The target is small ribosomal subunit protein bS20 from Spirochaetota: MPNNLNAAKRQRQNVSRRLRNRTVKSSCKTAIKAFEVALKDNNKEVAEEKFKLSVKMLDSAAGKGIFHKNTVARKKSRMSAALAGINA

The starting binder is a nanobody: QVQLVESGGGLVQPGGSLRLSCVASGFTLSGDGIFLSGWFRQAPGKEREGLSLISTIGGGTTSYSDSVKGRFTISRDNAKNTVYLQMNSLKPEDTAVYYCVAIVFVSSGIEDYWGQGTQVTVSS

Structure prediction before any mutation:
Amino acid sequence: MPNNLNAAKRQRQNVSRRLRNRTVKSSCKTAIKAFEVALKDNNKEVAEEKFKLSVKMLDSAAGKGIFHKNTVARKKSRMSAALAGINA
Amino acid sequence: QVQLVESGGGLVQPGGSLRLSCVASGFTLSGDGIFLSGWFRQAPGKEREGLSLISTIGGGTTSYSDSVKGRFTISRDNAKNTVYLQMNSLKPEDTAVYYCVAIVFVSSGIEDYWGQGTQVTVSS
């Protein structure tokens, strides 16, 4: 069978996944923004809550291949360091 | 068990409107979980197409496919554990089975749950 048939199938699957992936990415950004706002407000309790939420979302999205795991690891490391900074 | 039940399909003339409902059980749309809910459709002989999703996070982040932007509106009613799709300016091309979906974040990734579907037919 020609490669064109396989390419058409992959394209249809990509279109079906595009909305899901875009929405997951936007949802992750919303959670991370809420964490960043809590940090700026020096609200340790809310920052810890939003950090846990953001980590859970990023890890789940990485497990599904929506984010590259190295990108997620780097983001989590930066967020963890920022959270530790308000404990001083 | 997660279950999704769609309703509100039917026959409508071009230019008409329908409102689809999807009632969830086995989890709460306003609960502690992290998930998206929304709508896909599939016409006979065609691929399943994503239409709209709404998130439990923040103010309810929404997304729409280009094919329905400006005509369809997603919303939810947390008290009724229900997600809605308001469909306006319907065209014959919108004829399909419409499926409710829940996309749930779990520790090992993301899991999708589907309803049984409701038929929408747009015909003069």
């Amino acid at each position: 069978m020609p490669n064109n048939l396989n390419a058409a199938k992959r394209q249809r699957q990509n279109v079906s996944r595009r909305l899901r992936n875009r929405t997951v990415k936007s949802s992750c950004k919303t959670a991370i923004k809420a964490f960043e706002v809590a940090l700026k407000d020096n609200n340790k309790e809310v920052a810890e809550e939003k950090f846990k939420l953001s980590v859970k979302m990023l890890d789940s999205a990485a497990g599904k291949g929506i984010f590259h795991k190295n990108t997620v690891a780097r983001k989590k490391s930066r967020m963890s360091a920022a959270l530790a900074g308000i404990n001083a | 068990q997660v279950q999704l039940v769609e309703s509100g399909g039917g026959l409508v003339q071009p230019g008409g409107s329908l409102r689809l409902s999807c009632v969830a059980s086995g989890f709460t749309l306003s609960g502690d979980g992290i998930f998206l809910s929304g709508w896909f459709r599939q016409a006979p002989g065609k691929e399943r197409e994503g239409l709209s999703l709404i998130s439990t996070i923040g103010g309810g982040t929404t997304s729409y496919s280009d094919s329905v932007k400006g005509r369809f509106t997603i919303s939810r009613d947390n008290a009724k554990n229900t997600v809605y799709l308001q469909m306006n300016s319907l065209k014959p091309e919108d004829t399909a089975v419409y499926y409710c979906v829940a996309i749930v974040f779990v520790s090992s990734g993301i899991e999708d749950y589907w309803g049984q579907g409701t038929q929408v037919t747009v015909s003069s």

The site is mostly helical, with nonpolar target residues such as L19, V24, L53 and M57 among serines, threonines and basic side chains. Numbering is sequential along each chain rather than by antibody convention. All structures and binding changes here are computed predictions, not experimental observations.

Q: Claim: the L36G/G109H mutant is predicted to bind better than the starting design. Agree or disagree?

A: Agree, and it becomes the running best. In CDR1, L36 rests against target T23 and V24, whereas glycine only grazes T23. In CDR3, H109 merely brushes target S60. Nearby, binder F35 gains target V24 and binder D32 gains target L53, while binder I34 and S55 lose contacts. Removing leucine may let CDR1 resettle, but neither substitution can be credited alone.

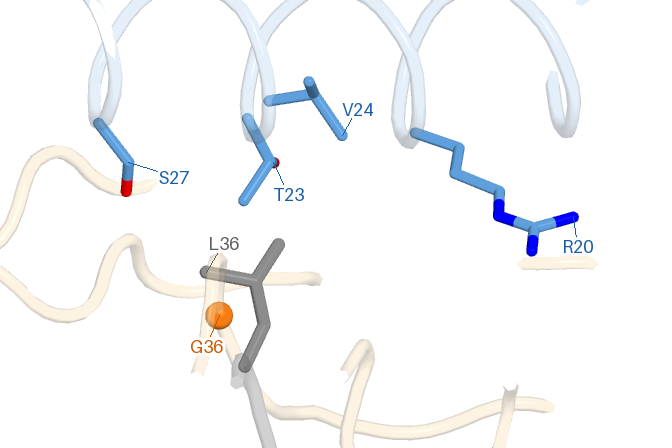
L36G is shown beside target R20, T23, V24 and S27, with the old side chain gray, the new one orange and target residues blue. Here and below, any dashes link polar atoms that lie close in one sampled model; the text follows the consensus of the predictions, so the two can differ.

Q: Is the L53H mutant expected to keep, gain or lose binding?

A: It is likely to lose binding. In CDR2, histidine lies against target L19, R20 and T23, just as leucine does. The contacts leave the loss unexplained, though a polar ring may suit this patch less well.

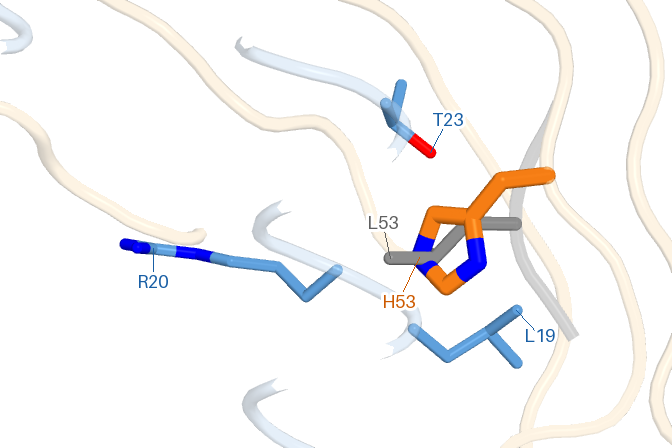
L53H is shown beside target L19, R20 and T23.

Q: How does predicted binding shift, if at all, with D32S?

A: It hardly shifts, so D32 stays. Serine keeps this CDR1 position against target L53 and removes a negative charge near target E49. That repulsion apparently costs little.

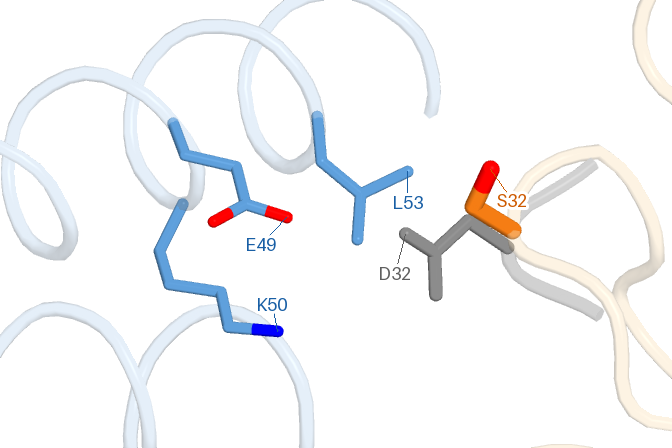
D32S is shown beside target E49, K50 and L53.

Q: Does F35S/G36R bring about stronger predicted binding than the running best?

A: No, it fares far worse, and the binder cannot be placed reliably. In the running best, F35 of CDR1 nestles against target V24, M57 and S60. Losing that ring and putting a bulky arginine next door could each hurt.

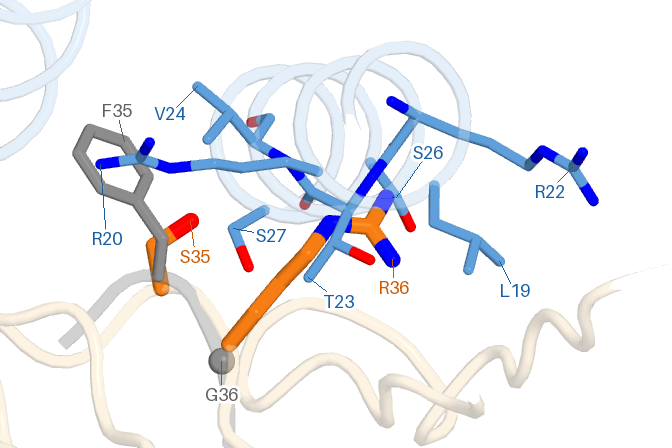
F35S/G36R is laid onto the earlier design's pose, near target R20, T23, V24 and S27.

Q: Claim: T61V is a better predicted binder than the running best. Agree or disagree?

A: Disagree; it is about equal, and T61 stays. This CDR2 threonine hydrogen-bonds to target S26, which valine only skims. The bond seems dispensable.

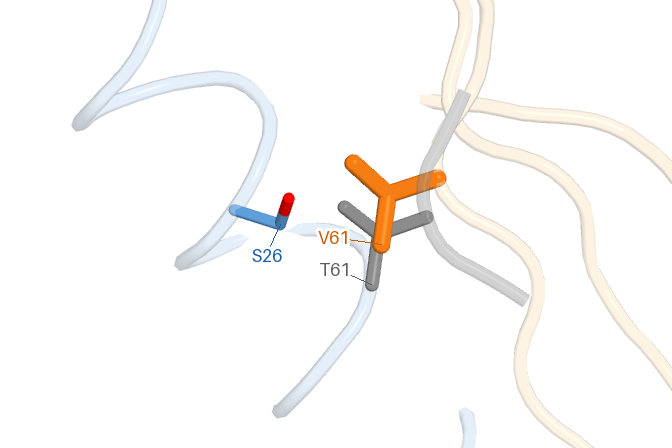
T61V is shown beside target S26.

Q: Should we expect the F35L/D112Q mutant to keep, gain or lose binding?

A: Expect a large loss, with no dependable model of the complex. The substitutions remove both the CDR1 aromatic ring and the CDR3 charge that forms a salt bridge with target R20. This mutant alone cannot separate their effects.

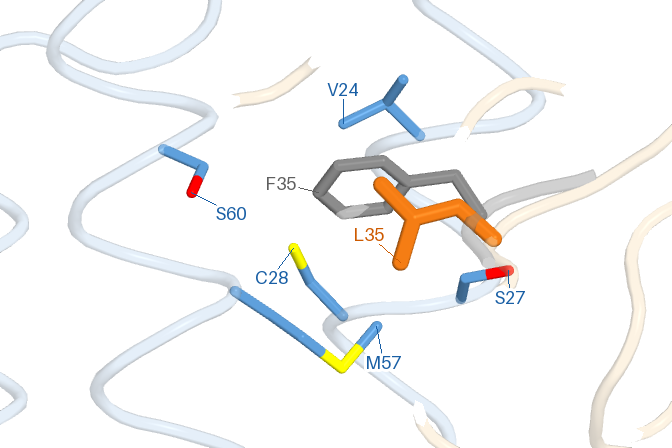
F35L, from the double mutant laid onto the earlier design's pose, is shown near target V24, S27, M57 and S60.

Q: Which way, if any, does modelled binding move with S55D?

A: It stays about level, so S55 remains. Aspartate turns a faint CDR2 contact with target S26 into a hydrogen bond, while binder E47 loses its salt bridge to target R12. The changes may offset each other, or both may matter little.

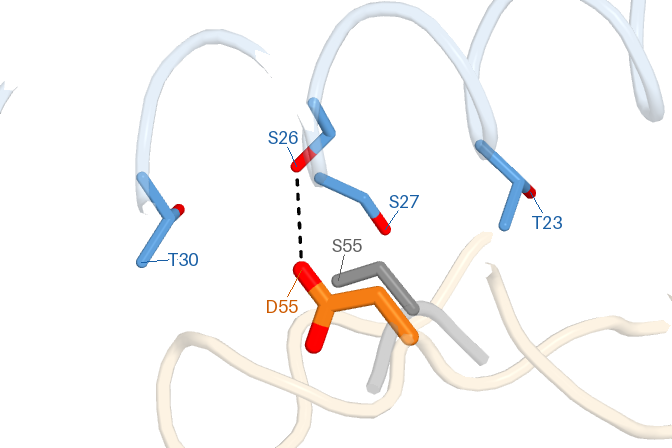
S55D is shown beside target T23, S26, S27 and T30.

Q: Does F35L alone bring about stronger predicted binding?

A: No, predicted binding weakens. Leucine keeps contact with target V24 and the backbone hydrogen bond to target S27, but loses target M57 and S60. Phenylalanine's larger ring probably spans this surface better. The milder loss here suggests that D112Q adds to the damage in F35L/D112Q.

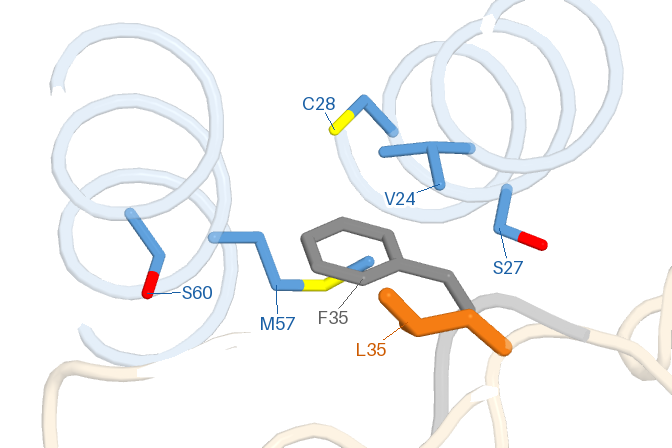
F35L is shown beside target V24, S27, C28, M57 and S60.

Q: Claim: F105S is predicted to bind better than the running best. Agree or disagree?

A: Agree, and it is carried forward. In CDR3, phenylalanine leans on target L53, K56 and M57; serine instead hydrogen-bonds to target S60. With binder F35 already covering target M57, a small polar residue may fit better here than another ring.

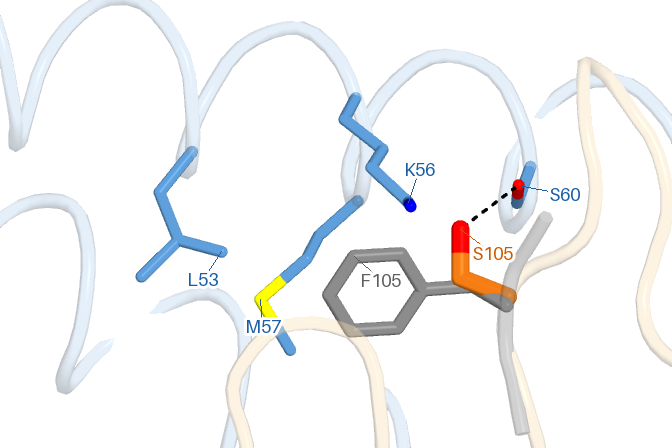
F105S is shown beside target L53, K56, M57 and S60.

Q: Is S108G expected to keep, gain or lose binding?

A: It is likely to keep it, and S108 stays. Either residue sits at the fringe of the CDR3 interface, brushing target D59, S60 and G63. Binder S107 loses its backbone hydrogen bond to target S60 at no evident cost.

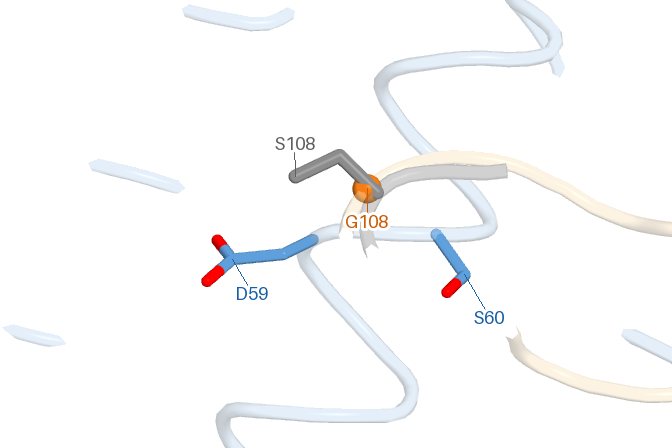
S108G is shown beside target D59 and S60.

Q: Can you tell how predicted binding shifts, if at all, with L53Q?

A: It shifts downward. Glutamine still meets target L19 and hydrogen-bonds to target T23, but gives up leucine's close fit against target R20 and T23. Together with L53H, this suggests that the carbon-rich parts of those side chains prefer a nonpolar partner.

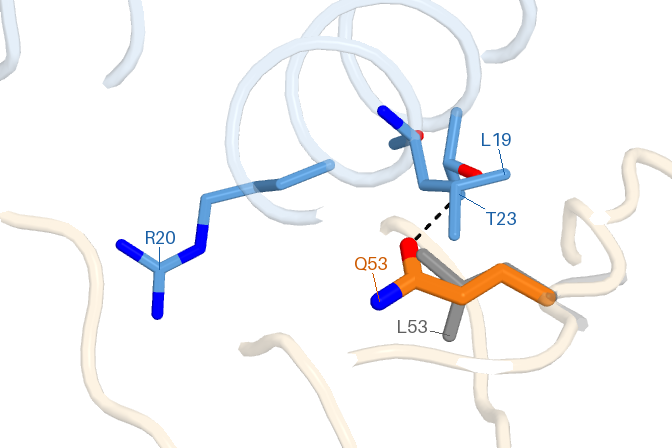
L53Q is shown beside target L19, R20 and T23.

Q: Does I57V bring about stronger modelled binding?

A: No; it roughly matches the running best, which keeps I57. The shorter CDR2 side chain holds on to target T30 but no longer reaches target M57, a contact that seems to add little.

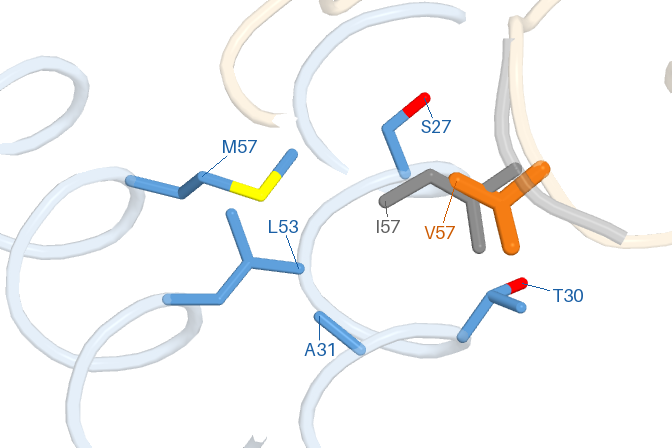
I57V is shown beside target S27, T30, A31, L53 and M57.

Q: Claim: the T56G mutant is a better predicted binder than the running best. Agree or disagree?

A: Agree, and it becomes the running best. Threonine makes only glancing contact with target S27, whereas glycine forms a backbone hydrogen bond to it. Glycine's flexibility may help CDR2 settle against the helix.

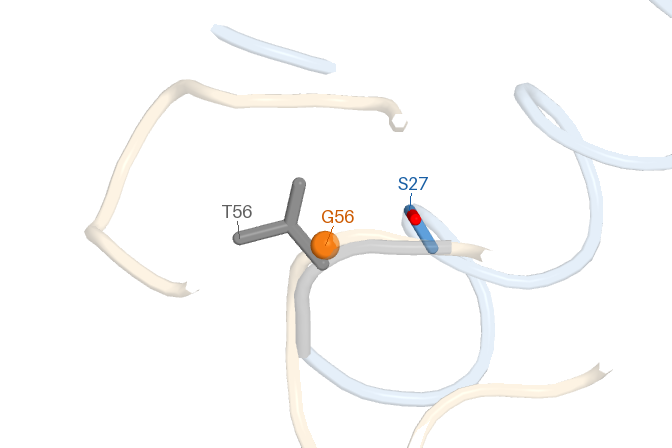
T56G is shown beside target S27.

Q: Would you expect I110Q to keep, gain or lose binding?

A: It is predicted to lose binding. In CDR3, isoleucine fits against target V24, S60 and K64, while glutamine finds no lasting partner. Binder S105 also loses its hydrogen bond to target S60. Binder F35 picks up target A61 and K64, apparently too little to replace the lost nonpolar contact.

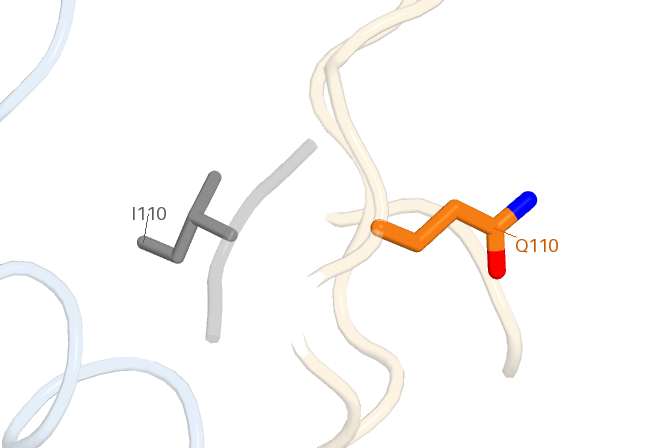
I110Q is shown with the old binder laid onto the new pose and no target residue close enough to draw.

Q: How does computed binding shift, if at all, with L53Y/S105R?

A: It shifts sharply downward, and no trustworthy binding arrangement emerges. Tyrosine may crowd the patch around target L19, while arginine replaces the hydroxyl that bonds to target S60 and adds positive charge near a basic surface. Either or both could be responsible.

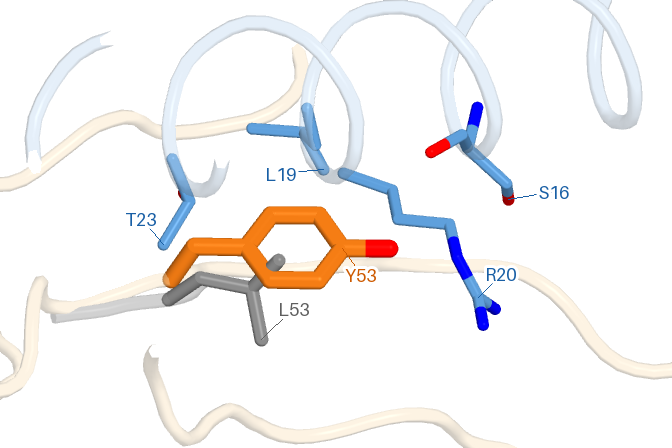
L53Y, from the double mutant laid onto the earlier design's pose, is shown near target S16, L19, R20 and T23.

Q: Does T61L bring about stronger predicted binding?

A: No; it is about the same, and T61 stays. Leucine trades the hydrogen bond to target S26 for simple packing. As with valine, the hydroxyl appears optional.

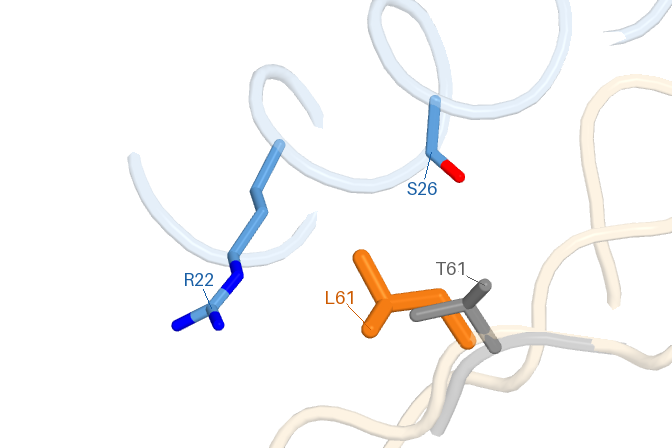
T61L is shown beside target R22 and S26.

Q: Claim: S108A is predicted to bind better than the running best. Agree or disagree?

A: Disagree; it is about equal and is not carried forward. Like serine and glycine, alanine only skirts target D59, S60 and G63, which suggests a position tolerant of small residues.

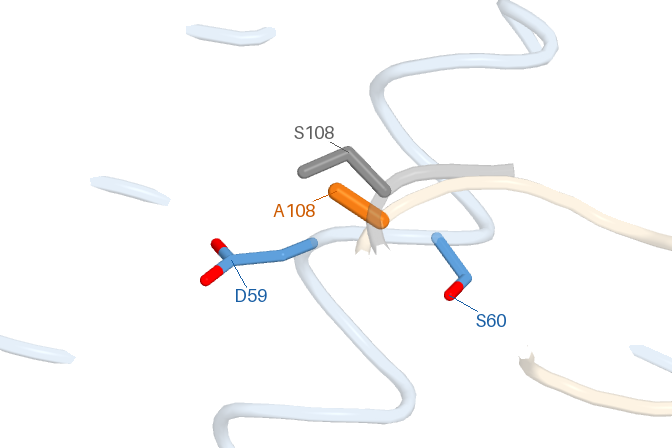
S108A is shown beside target D59 and S60.

The best design overall carries L36G/T56G/F105S/G109H and is predicted to bind far better than the start, with a confidently modelled interface: QVQLVESGGGLVQPGGSLRLSCVASGFTLSGDGIFGSGWFRQAPGKEREGLSLISGIGGGTTSYSDSVKGRFTISRDNAKNTVYLQMNSLKPEDTAVYYCVAIVSVSSHIEDYWGQGTQVTVSS

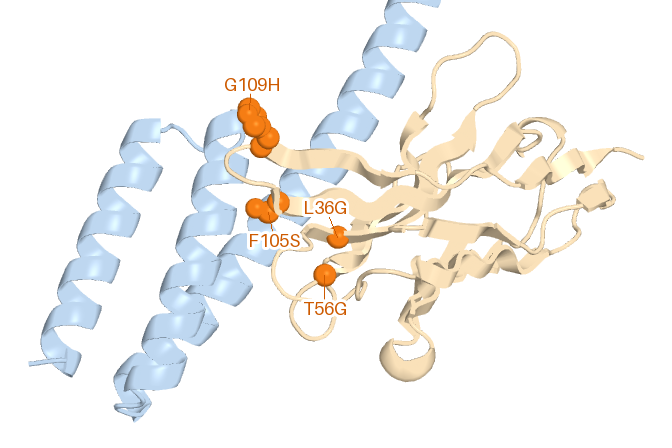
The whole final complex is shown with the target pale blue, the binder pale orange and side chains that differ from the start as orange spheres.

The predictions favor a binder with three nonpolar anchors: aromatic F35 across target V24, M57 and S60; aliphatic L53 against target L19, R20 and T23; and I110 against target V24, S60 and K64. An acidic residue at binder position 112, paired with target R20, probably helps too, though it is never changed alone.

Around these anchors, the predictions favor small binder residues: glycine at 56 for a backbone bond to target S27, and serine at 105 for a bond to target S60. Binder G36 and H109 are supported only as a pair, while positions 32, 55, 57, 61 and 108 tolerate the substitutions tried. Avoid shrinking binder F35 or making its L53 or I110 polar, and be wary of arginine at binder positions 36 and 105, which appears only in double mutants with large predicted losses.